The binder covers a surface of short strands and their flanking loops on an X8 domain-containing protein from Lamiales. This patch mixes hydrophobic side chains with threonines, tyrosines and a few acidic residues. The binder itself is a 71-residue minibinder.

Target sequence: MNKTNVSLFLVFCLFGTVYGYETKFEPNGHKQTVNWCISQANAPQDKLQAFIDYGCGVVDCSAIQLGGRCYDPNTVEGHASYVLDLVYKKQNSCNTDIGIITTVDPSYEGCDYP

Starting binder: DKEYEVIFIVEPPEGSPPPSQPRAYKVTVKAASFEEAEKIGIEEAKKQFNVDEVEVISDEEKGLFDMIIKQ

The predicted pose of the binder on its target:
């Protein structure tokens, strides 16, 4: 066992403002890294696709289209996940029927979630 | 008992071919307290994903737990 949750809590308690105990708000207009809304892996595929169809009418979906930075992996789950986060950042609304609010950065190589 | 949302963030297995992204699962846990819910969530994650360790990042104000699972 090379770590425990106790070690994480000790660091957190020393400086609550460093490790997300206090939400980090940058003065540049919007908080981009505190919370994300991402898809649930067990969400029904038809609901995920319906959300993509809706969301792409209210946000710019170019990133999840062919050639976009977040197109791969080419899955409904992945595409809906990115669109969920775009809608969340624009409208401060996460569809919790198919999405989840998380403090863990969902970004991966080539695809930065806002 | 109260209901707590526990989120399993399952990282791609080491060596997964790109593109790979984490997957998220929502699980509801019934427990008498925040601490009890965390314990139950950790044990559920270990059992479901057959892992020895789970990293927990909690948000007590929201009653949420992000449990990071590395396979």
């Amino acid at each position: 066992m090379n770590k425990t949750n106790v070690s994480l809590f000790l660091v957190f308690c020393l400086f609550g403002t460093v490790y997300g105990y206090e939400t980090k708000f940058e003065p540049n207009g919007h908080k981009q890294t505190v919370n994300w809304c991402i898809s649930q892996a067990n969400a029904p595929q038809d609901k995920l696709q319906a959300f993509i169809d809706y969301g792409c009418g209210v946000v710019d979906c170019s990133a999840i289209q062919l050639g976009g930075r977040c197109y791969d992996p080419n899955t409904v789950e992945g595409h809906a996940s990115y669109v969920l986060d775009l809608v969340y950042k624009k409208q401060n609304s996460c569809n919790t029927d198919i999405g989840i609010i998380t403090t863990v950065d969902p970004s991966y190589e080539g695809c930065d979630y806002p | 008992d109260k209901e707590y949302e526990v989120i399993f963030i399952v990282e791609p297995p080491e060596g997964s071919p790109p593109p790979s992204q984490p997957r998220a699962y929502k699980v509801t846990v019934k427990a008498a307290s925040f601490e009890e819910a965390e314990k139950i969530g950790i044990e559920e994650a270990k059992k479901q994903f057959n892992v020895d360790e789970v990293e927990v990042i909690s948000d007590e104000e929201k009653g949420l737990f992000d449990m990071i699972i590395k396979q």

All structures and outcomes here are computed predictions, and none has been checked by experiment.

At the start, the binder's second strand lies against target I38, Q40, A41 and I100, and the loop before it reaches target D72, P73 and Y108. Its first and fourth strands cover target I100 and T102 to V104. Each variant mutates the working design, the best binder so far, and is compared with it.

## Variant 1: R23N

Problem: How does R23N alter the predicted interaction between binder and target?

Solution: It is greatly diminished. R23, on the binder's second strand, rests against target A41 and forms a salt bridge with target E77. With asparagine, the binder cannot be placed reliably. A short, neutral side chain probably lacks the reach and charge that suit this spot.

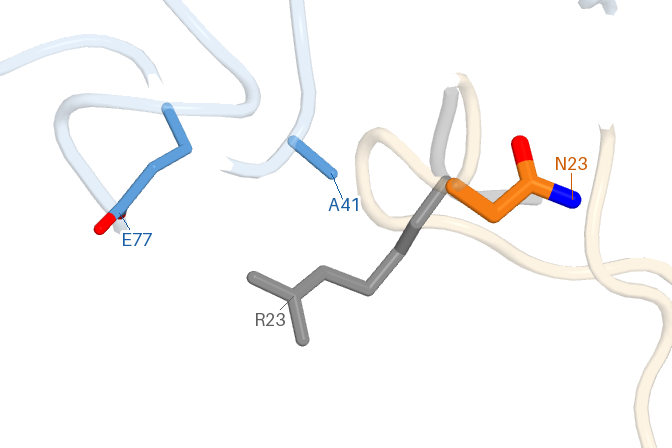
R23N beside target A41 and E77, with the old side chain gray, the new one orange and target residues blue. Each close-up shows one of several predicted models, with close polar atoms joined by dashes; some don't hold up in repeat predictions, and the text doesn't count them.

## Variant 2: K62S

Problem: Does K62S give better predicted affinity than the working design has?

Solution: No, about equal affinity is expected. Although the binder shifts, neither lysine nor serine at this loop position keeps a lasting contact with the target.

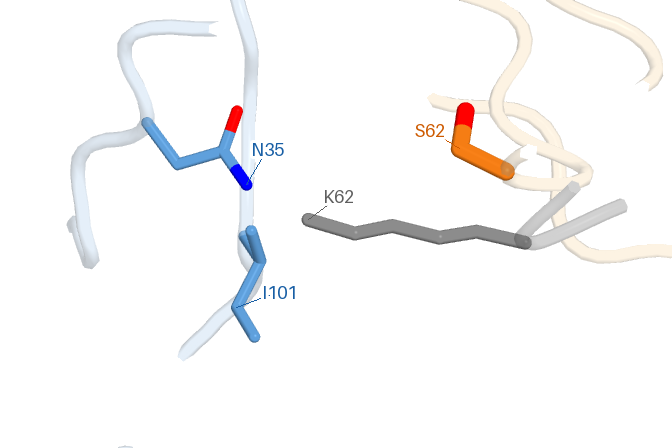
K62S, shown with target N35 and I101.

## Variant 3: D59T

Problem: Sort D59T into one of three bins: stronger binder, weaker binder or no change.

Solution: Weaker binder, as predicted. Neither residue at this third-strand position steadily touches the target, so the cause seems indirect. The binder moves, separating its P19, Q21 and K26 from target D72, P73 and I100, respectively, while forming new contacts with target V104 and N42.

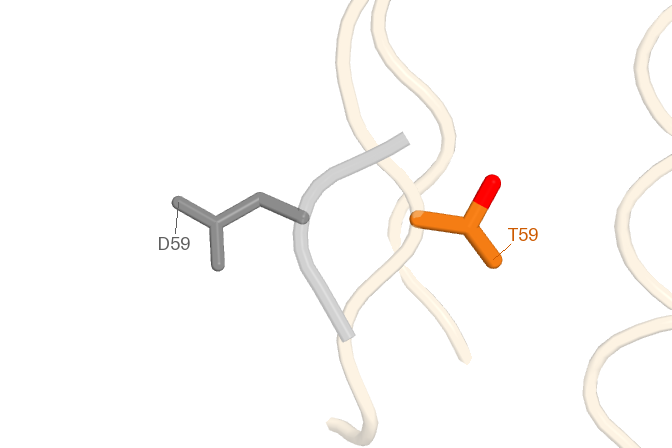
D59T, with the old binder laid onto the new pose and no target residue close enough to draw.

## Variant 4: R23K

Problem: State how R23K alters the modelled interaction.

Solution: The interaction is diminished. Lysine keeps the contact with target A41 and the salt bridge to target E77, but the binder shifts. Binder D66 loses hydrogen bonds to target T102 and the T103 backbone, while binder Q21 leaves target P73 and bonds to target P106 and Y113. The losses may outweigh the gains.

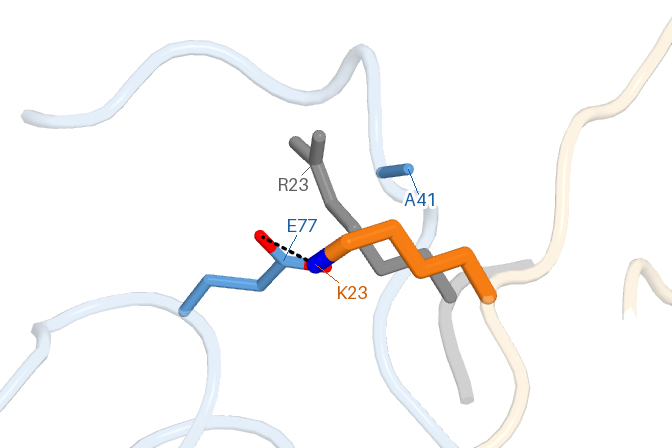
R23K beside target A41 and E77.

## Variant 5: I7V/E38D

Problem: Does I7V/E38D improve on the working design's predicted affinity?

Solution: No, it is about equal. On the binder's first strand, the smaller valine still reaches target I100, and helix position 38 has no stable target contact with either acid. Binder Q21 parts from target P73 at little apparent cost.

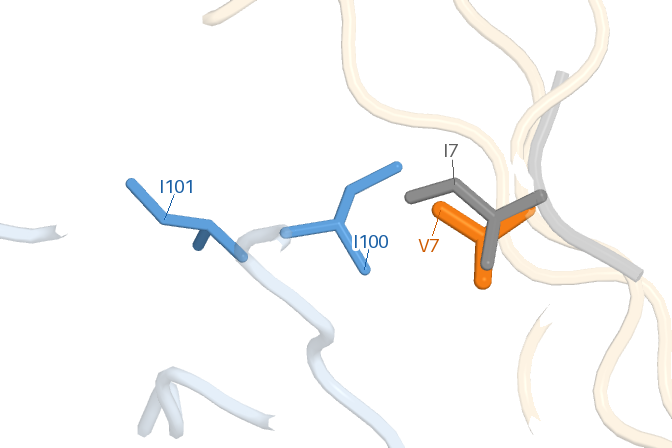
I7V beside target I100 and I101.

## Variant 6: D59L

Problem: Does D59L belong under stronger binder, weaker binder or no change?

Solution: It is predicted to be a weaker binder. Leucine, like aspartate, makes no lasting target contact here, yet the binder adopts a different pose. Since threonine also fares worse, D59 may support the binder's own structure, though the contacts do not explain the result.

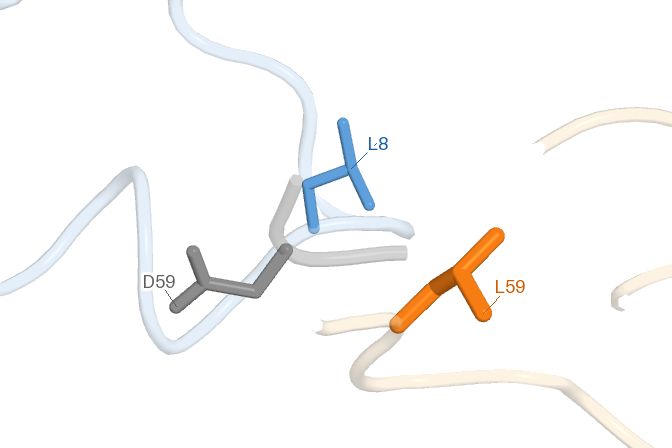
D59L, with target L8 and the old binder laid onto the new pose.

## Variant 7: P19Y

Problem: What does P19Y do to the predicted interaction?

Solution: It diminishes it. Tyrosine in this binder loop keeps proline's contacts with target D72 and P73 and adds target Y108. However, the binder shifts and its Q21 loses target P73. The large ring may be hard to fit without disturbing the loop.

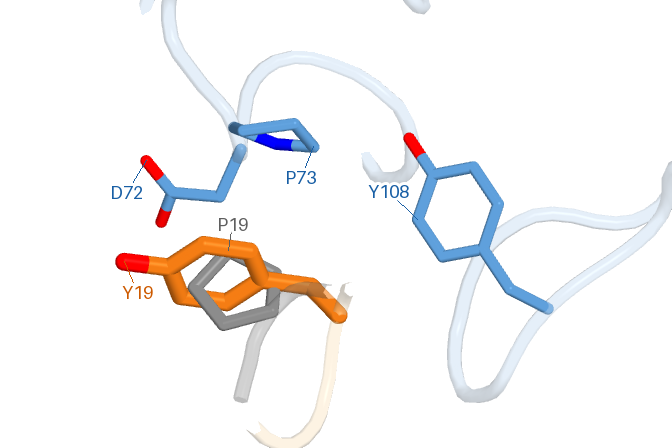
P19Y among target D72, P73 and Y108.

## Variant 8: D66E

Problem: Is D66E expected to give better affinity than the working design?

Solution: Yes, better predicted affinity. On the binder's fourth strand, glutamate preserves the hydrogen bonds to target T102 and T103, including the T103 backbone. It still leans on target T102, and now on T103 in place of V104. Binder Q21 loses target P73. The extra methylene may let the carboxylate meet the threonines more comfortably. D66E joins the working design.

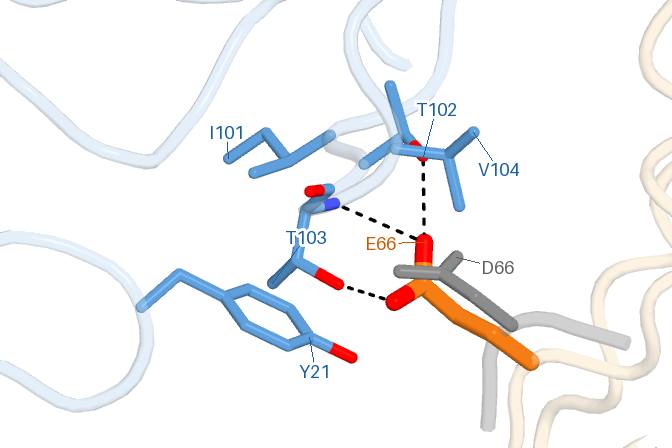
D66E with target Y21 and I101 to V104.

## Variant 9: P19W/E66Y

Problem: Classify P19W/E66Y as a stronger binder, a weaker binder or no change.

Solution: Weaker binder, by prediction. Binder W19 keeps target P73 and Y108 but loses D72. Binder Y66 gives up both target threonines for packing and a backbone hydrogen bond at target I101, and in the shifted pose binder I68 leaves target V104. Losing the threonine bonds is a plausible cause, but either mutation could contribute.

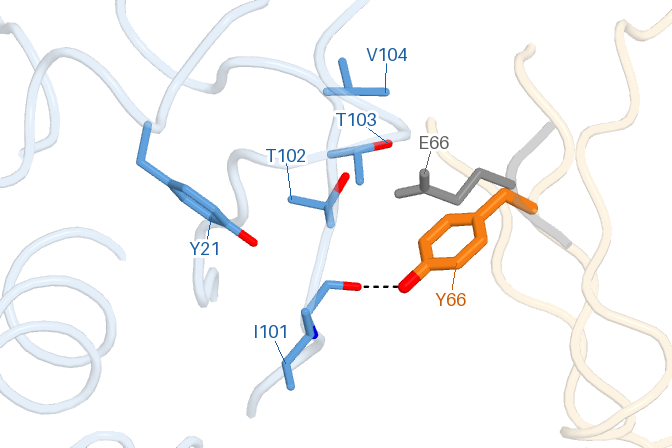
E66Y with target Y21 and I101 to V104.

## Variant 10: I7L

Problem: How does I7L affect the computed interaction?

Solution: It leaves it essentially unaltered. Leucine maintains the contact with target I100 and also reaches target T102. Taken with the valine in variant 5, this suggests that several branched hydrophobic side chains serve similarly here.

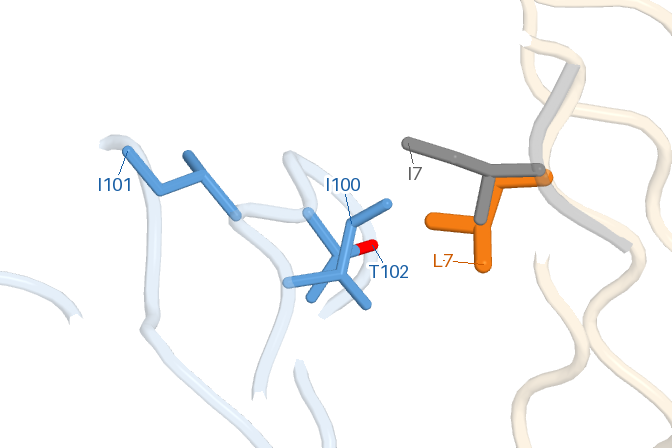
I7L beside target I100, I101 and T102.

## Variant 11: R23K/L64Q

Problem: Does R23K/L64Q give better predicted affinity than the working design has?

Solution: Yes, better affinity is expected. Binder K23 retains arginine's contacts with target A41 and E77, and fourth-strand position 64 has no steady partner before or after. The binder resettles: its I9 meets target T102, its E11 meets target V104, and its Q21 bonds to the backbone of target P106, while its P19 leaves target D72.

R23K alone fares worse in variant 4, before D66E is present, so the gain could come from L64Q or from the combination of changes. Both mutations are carried forward.

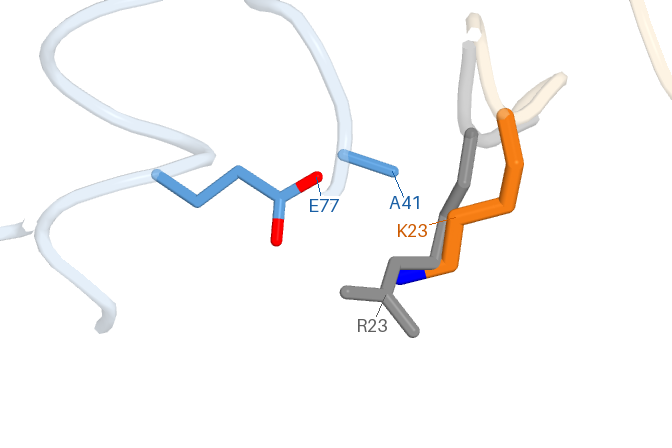
R23K with target A41 and E77.

## Variant 12: P22L

Problem: Which bin fits P22L: stronger binder, weaker binder or no change?

Solution: No appreciable change is predicted. Proline in this binder loop touches target V104 and P106, whereas leucine touches only P106. The contacts gained in variant 11 disappear, but binder S20 hydrogen-bonds to target E109 and binder P19 regains target D72. These exchanges appear to cancel.

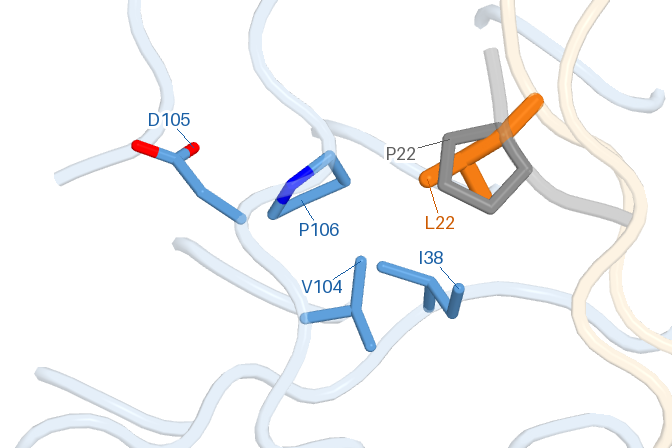
P22L among target I38, V104, D105 and P106.

## Variant 13: E66G

Problem: State how E66G alters the predicted interaction.

Solution: It is sharply diminished. Glycine has no side chain, and the position's hydrogen bonds and packing with target T102 and T103 vanish. The binder slides toward target N42, and its I9, E11 and I57 lose target T102, V104 and T103, respectively. The glutamate seems to anchor this side of the interface.

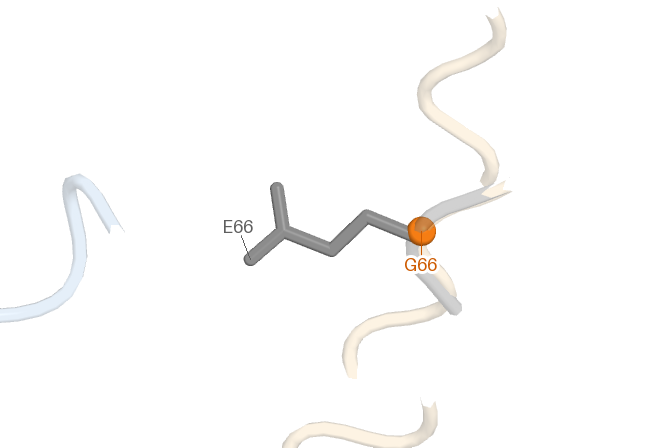
E66G, with the old binder laid onto the new pose and no target residue near enough to show.

## Variant 14: E14K

Problem: Does E14K raise predicted affinity above that of the working design?

Solution: No, it stays about equal. Neither residue in this binder loop holds a target contact, which probably explains why reversing the charge matters so little.

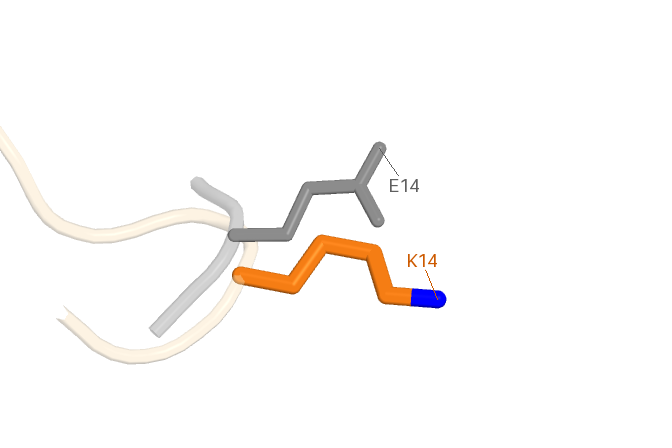
E14K, with no target residue close enough to draw.

## Variant 15: E11Y/I68W

Problem: Sort E11Y/I68W as a stronger binder, a weaker binder or no change.

Solution: Weaker binder, as modelled. Binder E11, in a loop, and I68, on the fourth strand, both lie against target V104. Tryptophan keeps that contact, but tyrosine only grazes it. The binder shifts toward target N42, and its I9, P22 and I57 lose target T102, P106 and T103, respectively. Added bulk may crowd the site, although neither mutation is tested alone.

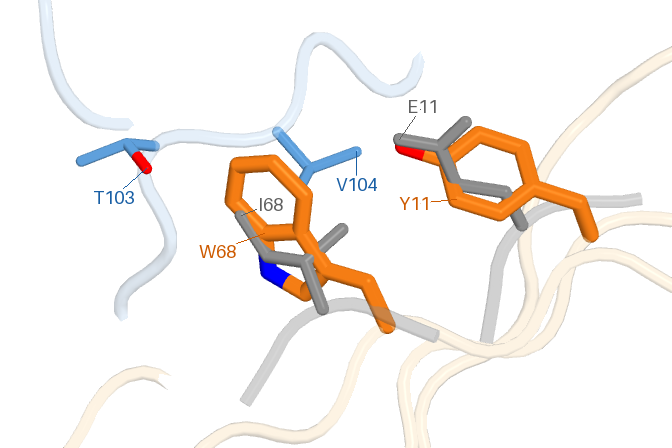
E11Y/I68W beside target T103 and V104.

## Variant 16: Q21I/E66Q

Problem: How does Q21I/E66Q change the modelled interaction?

Solution: It is greatly diminished. Binder I21 still touches target Y108, but its nonpolar side chain cannot replace glutamine's hydrogen bonds to target Y113 and the P106 backbone. Binder Q66 keeps target T102 but trades T103 for the I101 backbone. As the pose shifts, binder I9, A24 and I57 also lose packing, despite gains at target D72 and N42. Both sets of lost hydrogen bonds may matter, and their effects cannot be separated.

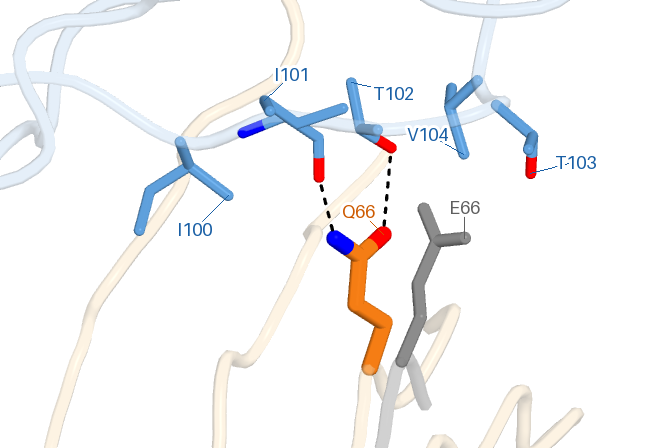
E66Q along target I100 to V104.

## Variant 17: P19T

Problem: Is predicted affinity better with P19T than in the working design?

Solution: Yes, it is better. Threonine keeps proline's contacts with target P73 and Y108. Next door, binder P18 gains a backbone-to-backbone hydrogen bond with target E109, while binder E11 loses target V104. Removing the proline ring without adding aromatic bulk may let the loop settle against the target. P19T is carried forward.

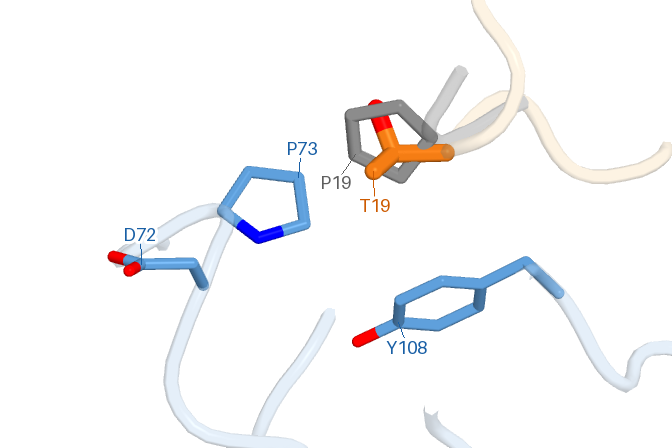
P19T among target D72, P73 and Y108.

## Variant 18: P22D/A24E

Problem: Does P22D/A24E count as a stronger binder, a weaker binder or no change?

Solution: A weaker binder is predicted. Binder P22 covers target V104 and P106, while binder A24 nestles against target I38 and I100 and pairs its backbone with that of target A41. Neither new acid holds a contact, and the binder takes a different pose. Charge probably suits these hydrophobic spots poorly, though each mutation's share is unknown.

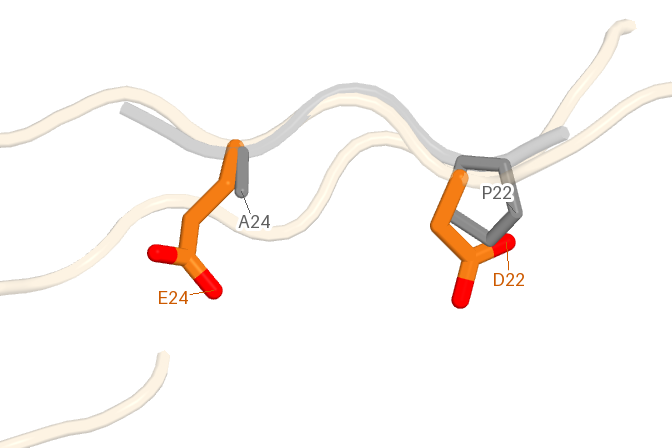
P22D/A24E, with the old binder laid onto the new pose and no target residue near enough to show.

## The final design

The best design overall is variant 17, which carries P19T/R23K/L64Q/D66E. It is predicted to bind far better than the starting binder, and its interface is modelled with confidence.

Final binder: DKEYEVIFIVEPPEGSPPTSQPKAYKVTVKAASFEEAEKIGIEEAKKQFNVDEVEVISDEEKGQFEMIIKQ

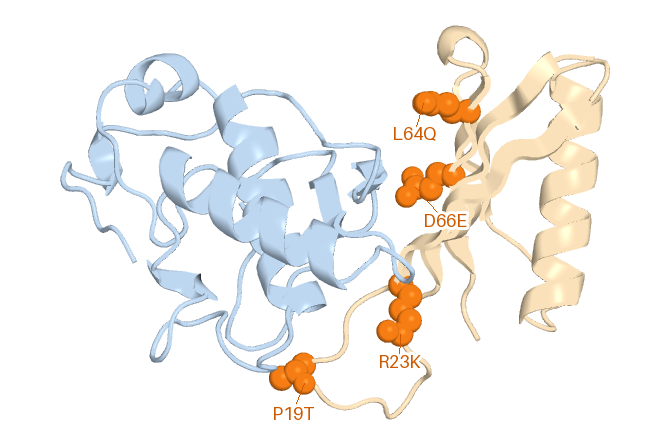
The final complex, with the target pale blue, the binder pale orange and the side chains changed by P19T/R23K/L64Q/D66E as orange spheres.

## What this target wants from a binder

The predictions favor glutamate at binder position 66, hydrogen-bonded to target T102 and T103. Aspartate does less well and glycine far worse, and the paired mutations that include tyrosine or glutamine there also lose ground. Around this anchor, binder I7, I9, P22, A24 and I68 provide nonpolar cover for target I38, I100, V104 and P106, and binder I57 rests on target T103. Position 7 accepts valine or leucine as well.

In the binder loop, the predictions favor a compact threonine at 19 against target P73 and Y108, with Q21 retained for its hydrogen bonds to target P106 and Y113. Binder position 23 appears to need a long, positive side chain near target A41 and E77. The choice between lysine and arginine depends on the other mutations, and in the final model K23 touches target A41 without a steady salt bridge.

The predictions argue against aromatic rings at binder position 19, asparagine at 23, a pair of large rings at 11 and 68, and a pair of acids at 22 and 24. They also favor keeping binder D59, a reminder that a residue with no lasting target contact is not always free to change.